The surface that this nanobody covers on its target, a toxin from Serratia, is made of a strand near the start of the chain, a short loop and the helices that follow. The strand offers backbone hydrogen-bonding groups, while the helices present a mixture of hydrophobic and charged side chains. All structures and binding outcomes described here are computed, and none has been tested by experiment.

The target, which may be a single domain of the toxin, has the sequence: MPIYKLSVLADEDIYHIVRYTLQHFGLTQAKRYHEELIKVFELLAQNAGLGAECHWVCQDMRRFQYKKHGIYIIKQGDEVLISRVLHQSMDIEALDFPT

The starting nanobody has the sequence: EVQLVESGGGVVQPGRSLRLSCAASGFFIIFYAMHWVRQAPGKGLEWIGNINADGSTKYNPSLKSLVTISRDDSTNTLYLQMNSLRAEDTAIYYCARPYAGSTSPGYLAYWGKGTLVTVSS

A model of the two together, with the target as the first chain:
Amino acid sequence: MPIYKLSVLADEDIYHIVRYTLQHFGLTQAKRYHEELIKVFELLAQNAGLGAECHWVCQDMRRFQYKKHGIYIIKQGDEVLISRVLHQSMDIEALDFPT
Amino acid sequence: EVQLVESGGGVVQPGRSLRLSCAASGFFIIFYAMHWVRQAPGKGLEWIGNINADGSTKYNPSLKSLVTISRDDSTNTLYLQMNSLRAEDTAIYYCARPYAGSTSPGYLAYWGKGTLVTVSS
């Protein structure tokens, strides 16, 4: 079964999203959105060709949009690495994308 | 940055109880399955158990009567209560967290440095 891993930076991205959601919308909404993101990660692990190529980041990097966030992935053998989970408004040109 | 810091280890006499703590930062423990794992000298890793995001717990059947896992959401801290300690419980005790969405001890992504428990008369 295809699986996914998260980079250290993607884990930090999720922490900031969850913290923001907790602060502004409460625990129920934060748990709901966290579960939604997990379901998207599972979908991407099964279908690593989803999303758009991100050639400016690196070869084989893809970006999948979910609500207000871009989820950046790269297929590594039988696994998918979730490289970053970034709000669509962020200036991503100066950011690191782990591979 | 995800960090896990175990504490509460030390030398303890057989038959006594000990509570270990794991302070978590960089994530909220209530969103993850949190695990305890130990490694006795010269042995492989032995899974102790976990507490899932919903608060439910699972334990290694060989240890079930001796251990209890709990957490304090307000301090973001995981606990391992151990009772009736025996010499064979001497080990380095680790807390660990899987990737988001996993409950499996086979995919623990972040580990603390461990805390040594020595059970000796």

Residues are numbered sequentially along each chain, with no antibody numbering scheme. The binder's CDR1 loop lies against the helices, and its CDR3 loop follows the target's strand from I3 to L6 and also reaches the target's D11. Every mutation is in the binder, and each candidate is compared with its parent, the best design up to that point.

The first candidate combines Y99F and A109D in CDR3. Y99 rests against the target's K5 and L6, while A109 has no lasting contact with the target. The predicted affinity is severely compromised. The binder can no longer be placed with confidence, so the cost of removing a hydroxyl cannot be separated from that of adding a negative charge.

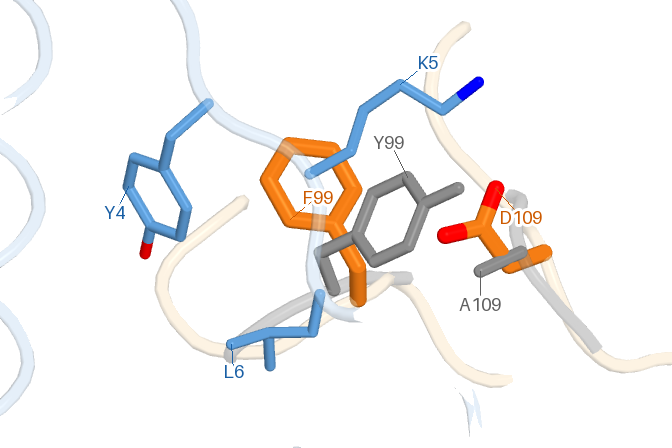
Y99F and A109D are shown with the target's Y4, K5 and L6, with old side chains in gray, new ones in orange and target residues in blue. These views use one predicted model apiece and draw its polar contacts as dashes; a bond that most other predictions lack is treated as absent in the text.

F28S changes a CDR1 phenylalanine that lies across the target's Y15, V18, R19 and L22. For this mutation, computed binding is far lower, and no reliable pose emerges. Serine is small and polar, and it probably leaves uncovered the largely nonpolar patch of helix that the ring buries.

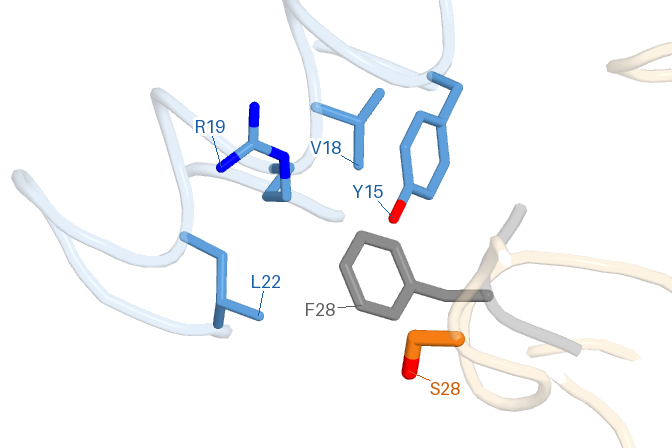
F28S is shown beside the target's Y15, V18, R19 and L22.

F28W puts a larger aromatic ring in place of the same phenylalanine. Following this mutation, the binder is predicted to bind much more weakly. Tryptophan still touches the target's Y15, V18, R19 and L22, so the contacts do not explain the loss. The patch may be sensitive to ring size and shape.

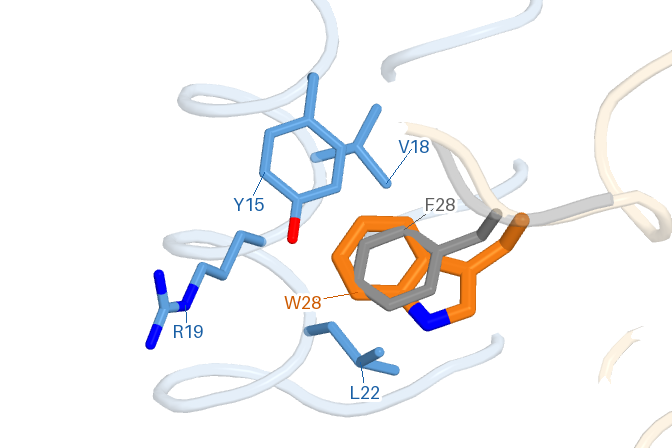
F28W is shown with the target's Y15, V18, R19 and L22.

A100L enlarges a CDR3 residue whose backbone forms a hydrogen bond with the target's Y4. Modelled affinity falls sharply. Leucine keeps that bond and reaches the target's L6, H34, I38 and F41, but the binder's Y99 loses its contact with L6. The added bulk may displace the loop, in which case the new hydrophobic contacts come at the expense of the overall fit.

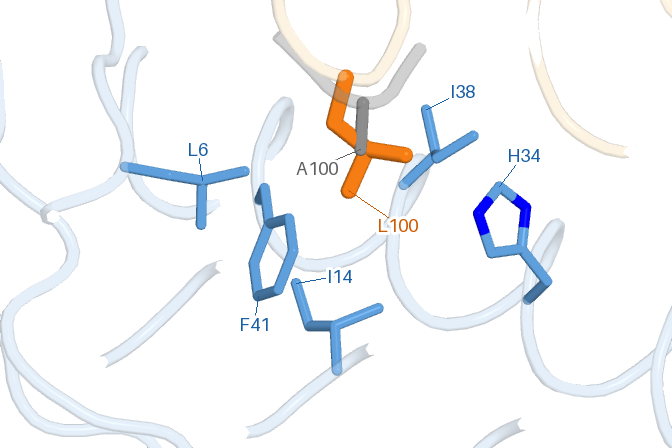
A100L is shown among the target's L6, I14, H34, I38 and F41.

Y99S and A100P together alter the ring that meets the target's K5 and L6 and the alanine that bonds to its Y4. For this pair, predicted binding is lower. S99 has no stable contact, while P100 preserves the backbone bond and touches the target's L6 and I38. Losing the tyrosine's packing is a plausible cause, although neither mutation is tested alone.

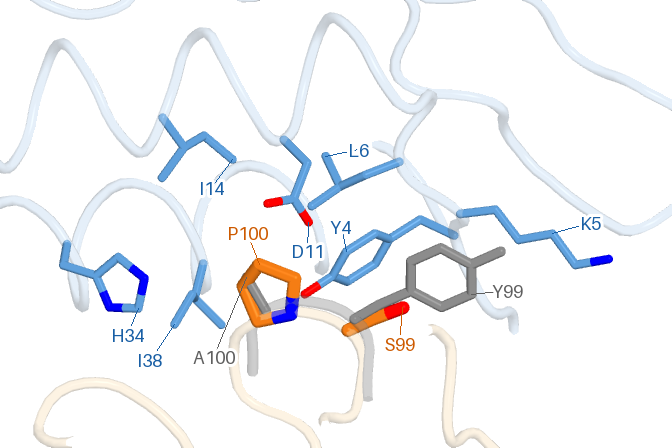
Y99S and A100P are shown with target residues including Y4, K5, L6 and I38.

F28P and A100P place proline in both loops, replacing the ring on the target's Y15, V18, R19 and L22 and the alanine beside its Y4. This candidate is expected to bind much more weakly, and its pose is uncertain. Proline at position 28 removes the aromatic surface and constrains the backbone, either of which could unsettle CDR1.

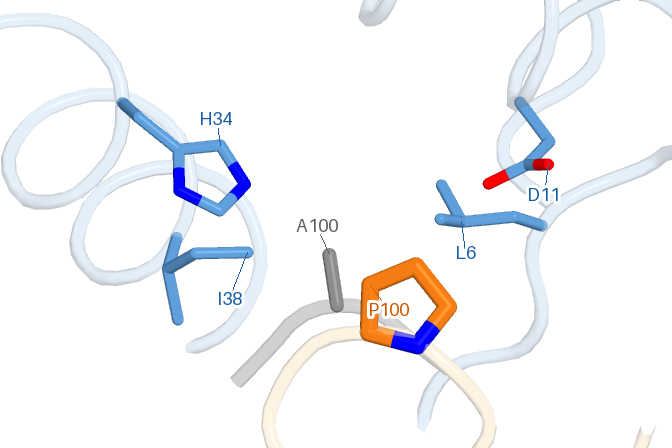
A100P is shown near the target's L6, D11, H34 and I38.

F27V and F31Y both fall in CDR1. F27 only grazes the target's Y15, whereas F31 nestles among the target's V18, A30, K31 and H34. Computed affinity is badly compromised, with no dependable model of the complex. A hydroxyl at position 31 may be costly to bury, or F27 may help shape the loop.

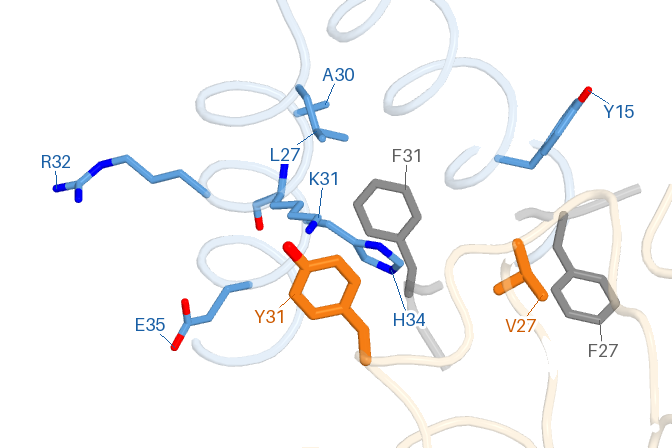
F27V and F31Y are shown with target residues including Y15, A30, K31 and H34.

A100W and Y107K change two CDR3 residues along the strand, the alanine whose backbone bonds to the target's Y4 and the tyrosine that rests on its I3. Following these mutations, the binder is expected to bind far more weakly. W100 touches the target's L6, I14, H34, L37, I38 and F41 and forms a hydrogen bond with H34, but the backbone bond to Y4 is gone and K107 finds no lasting partner. The binder's Y99 also loses the target's L6, and the binder's Y110 loses the target's D11. The large ring may lever CDR3 out of position, though the lysine could share the blame.

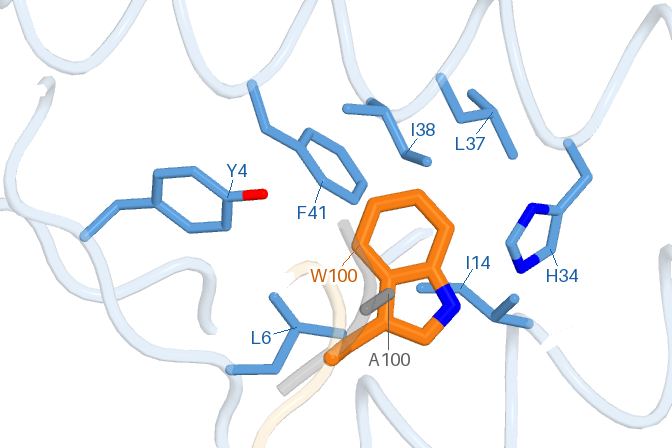
A100W is shown among the target's Y4, L6, I14, H34, L37, I38 and F41.

G26E and Y32L change CDR1 residues with only slight contacts, G26 to the target's Y15 and Y32 to its D11, I14 and H34. For these mutations, modelled binding is far lower. The binder finds no convincing placement, and the parent's sparse contacts do not account for this. An effect on loop conformation is one possibility.

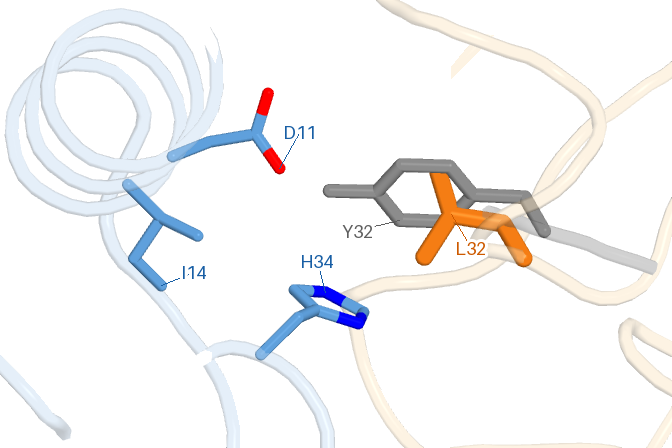
Y32L is shown beside the target's D11, I14 and H34.

Y99P and A100P put consecutive prolines where the parent lies against the target's K5 and L6 and bonds to its Y4. Following these mutations, the binder is predicted to bind more weakly. P100 again keeps the backbone bond and meets the target's L6 and I38, while P99 makes no persistent contact. The resemblance to the candidate with S99 suggests that the tyrosine supplies packing that P100 does not make up for.

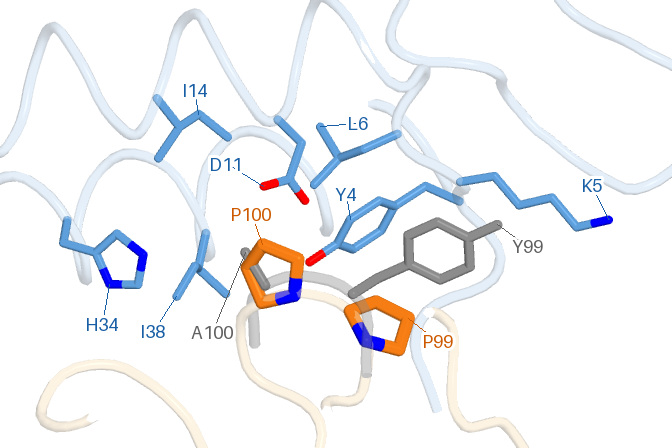
Y99P and A100P are shown with target residues including Y4, K5, L6 and I38.

F28L and Y99N remove a ring from each loop, one from the helical patch around the target's V18 and the other from its K5 and L6. Predicted affinity drops steeply, and the complex has no well-defined arrangement. Although leucine is still hydrophobic, the pair probably weakens packing on helix and strand at once.

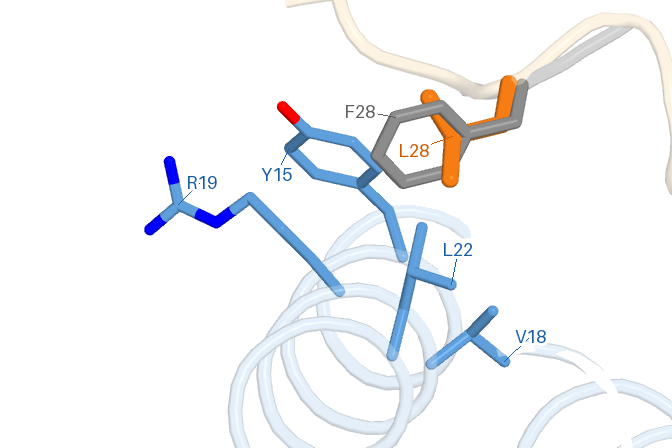
F28L is shown against the target's Y15, V18, R19 and L22.

G26Y and S102R enlarge a small residue in each loop. G26 just brushes the target's Y15, and S102 in CDR3 has no regular partner. For this pair, computed binding is higher. Y26 now lies against Y15, and R102 against the target's Y4. Both appear to extend the buried surface, though their separate shares are unknown. This candidate becomes the parent.

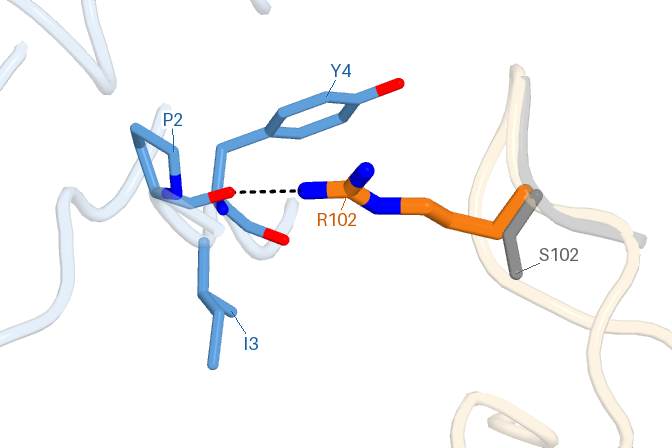
S102R is shown beside the target's P2, I3 and Y4.

Y26G and F28P take away the tyrosine on the target's Y15 and the phenylalanine on its Y15, V18, R19 and L22. The resulting binder is expected to bind much more weakly than the new parent. No trustworthy pose remains, probably because CDR1 has lost much of the surface it presents to this helix.

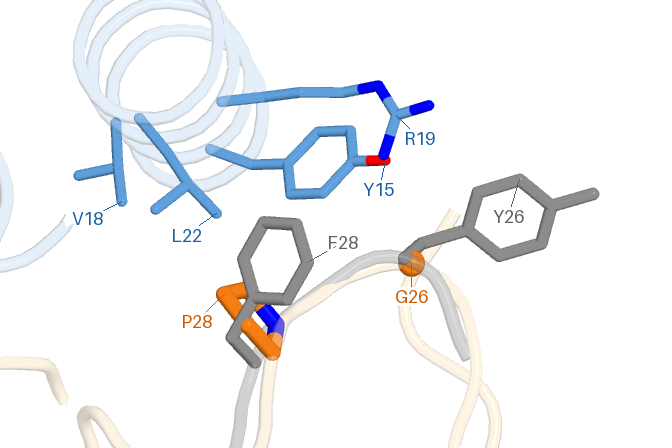
Y26G and F28P are shown with the target's Y15, V18, R19 and L22.

Y26M and F28R exchange the same rings on that helix for long, flexible side chains. Modelled affinity is severely compromised. M26 maintains contact with the target's Y15, but R28 merely skims its L22. The lost packing points toward position 28 as the likelier source of the damage.

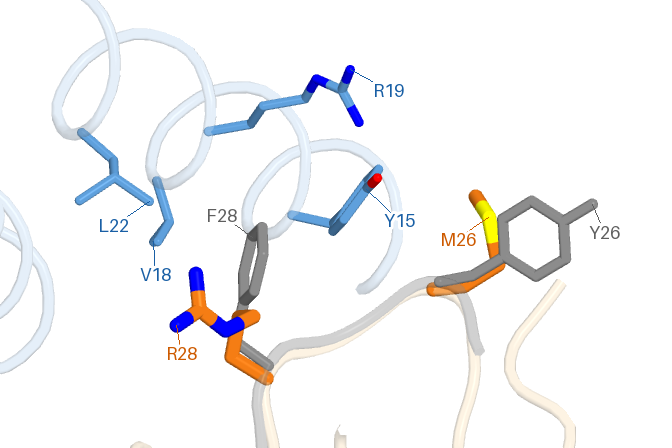
Y26M and F28R are shown with the target's Y15, V18, R19 and L22.

F28R alone replaces the phenylalanine on the helical patch and leaves Y26 in place. For this mutation, predicted binding is far lower, and the binder's position is unresolved. The arginine is thus enough to cause a large loss. Its charge is probably ill suited to a nonpolar patch bordered by the target's own R19.

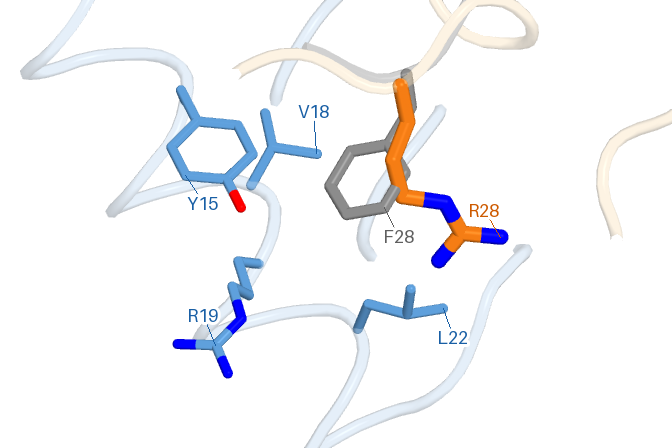
F28R is shown beside the target's Y15, V18, R19 and L22.

Y26V and F31D replace the ring on the target's Y15 and the ring that, in this parent, sits among the target's V18, L27, A30, K31 and H34. Following these mutations, the binder is modelled as binding much more weakly, without a credible pose. Burying aspartate in that largely nonpolar site is likely to be expensive, even near a lysine, and the valine may add to the loss.

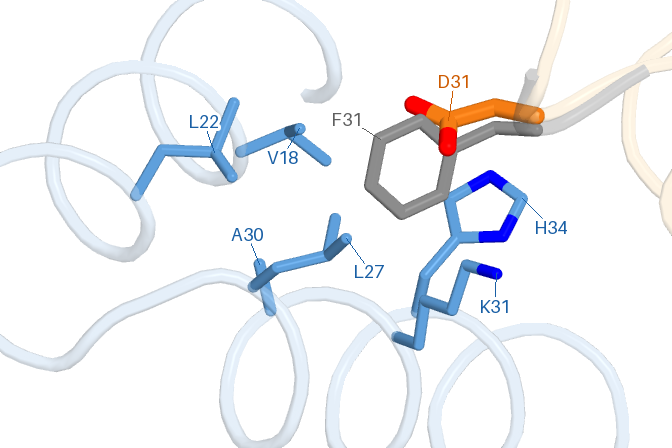
F31D is laid onto the parent's pose, with the target's V18, L22, L27, A30, K31 and H34.

F28D puts an acid in place of the ring on the helical patch, and Y110F removes the hydroxyl from a CDR3 tyrosine that leans on the target's D11. Computed affinity for the pair is greatly reduced. D28 forms a salt bridge with the target's R19, and F110 stays against D11. Given the other results at position 28, the salt bridge seems a poor substitute for the ring's packing.

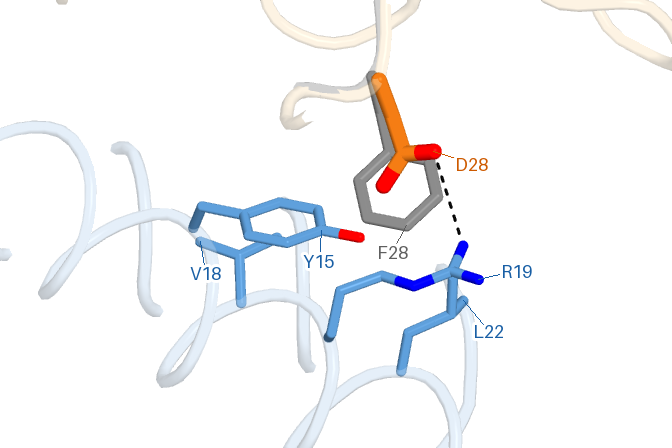
F28D is shown with the target's Y15, V18, R19 and L22.

Y110R replaces that same tyrosine beside the target's D11 with a positively charged side chain. For this mutation, predicted binding is higher. R110 forms a salt bridge with D11 and a hydrogen bond to the backbone of the target's L6, and the binder's V2 also comes into contact with D11. Arginine probably suits the site because its guanidinium group can serve both a carboxylate and a backbone carbonyl. Y110R joins G26Y and S102R in the parent.

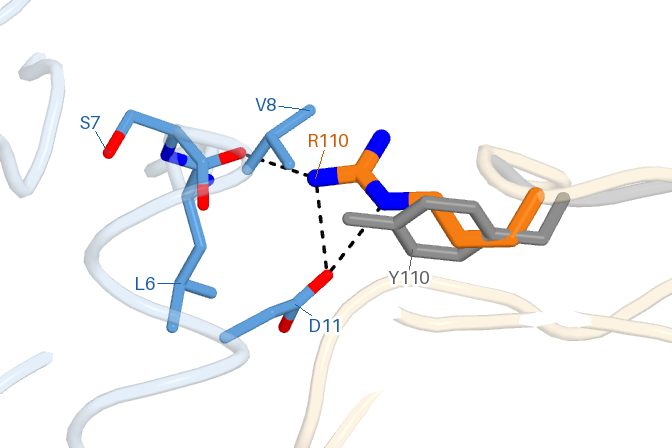
Y110R is shown near the target's L6, S7, V8 and D11.

N52L changes a CDR2 residue with no sustained target contact, and R102M changes the arginine lying on the target's Y4. Following these mutations, the binder is predicted to bind more strongly. L52 still has no steady partner, and M102 keeps the contact with Y4, so the contacts leave the gain unexplained. Methionine may offer similar packing without the cost of partly burying a charge, but an indirect effect of L52 is also possible. Both mutations are kept.

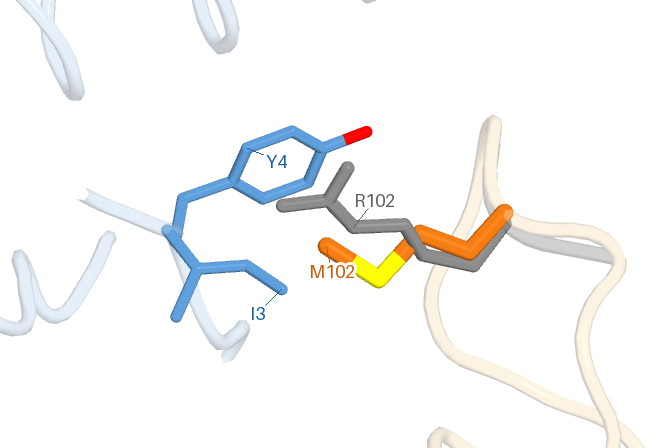
R102M is shown beside the target's I3 and Y4.

This candidate is the best of the series. It differs from the start by G26Y, N52L, S102M and Y110R, its interface is modelled with confidence, and its predicted binding is far better. Its sequence is: EVQLVESGGGVVQPGRSLRLSCAASYFFIIFYAMHWVRQAPGKGLEWIGNILADGSTKYNPSLKSLVTISRDDSTNTLYLQMNSLRAEDTAIYYCARPYAGMTSPGYLARWGKGTLVTVSS

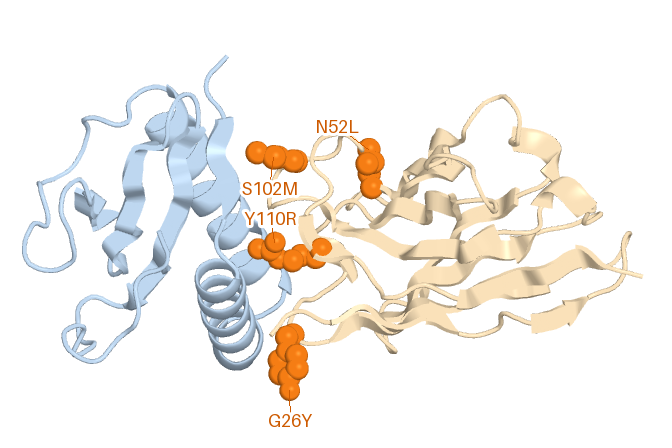
The final complex is shown with the target in pale blue, the binder in pale orange and the side chains that differ from the start as orange spheres.

On the target's helices, the predictions favor closely fitted aromatic rings from CDR1. The clearest preference is for the binder's F28 on the target's Y15, V18, R19 and L22, where serine, arginine and even tryptophan each cause a large predicted loss. The binder's F31, among the target's V18, L27, A30, K31 and H34, and its Y26, on the target's Y15, are also favored, although that evidence comes from paired mutations.

Along the strand, the favored CDR3 keeps Y99 on the target's K5 and L6, a small residue at position 100 with a backbone bond to the target's Y4, and a long side chain such as M102 against that same tyrosine. The target's D11 is best met by positive charge, with the binder's R110 joining its R97. R97 itself is never varied, nor are the binder's framework residues E1 and V2 near the target's V8, D11 and E12. The binder's Y107, on the target's I3, is changed only alongside A100W, so its own contribution is uncertain.

The predictions argue against trading the CDR1 rings for small or charged residues and against bulky side chains at position 100. Across this series, added contacts accompany better predicted binding only when the packing of the binder's F28, F31 and Y99 is preserved.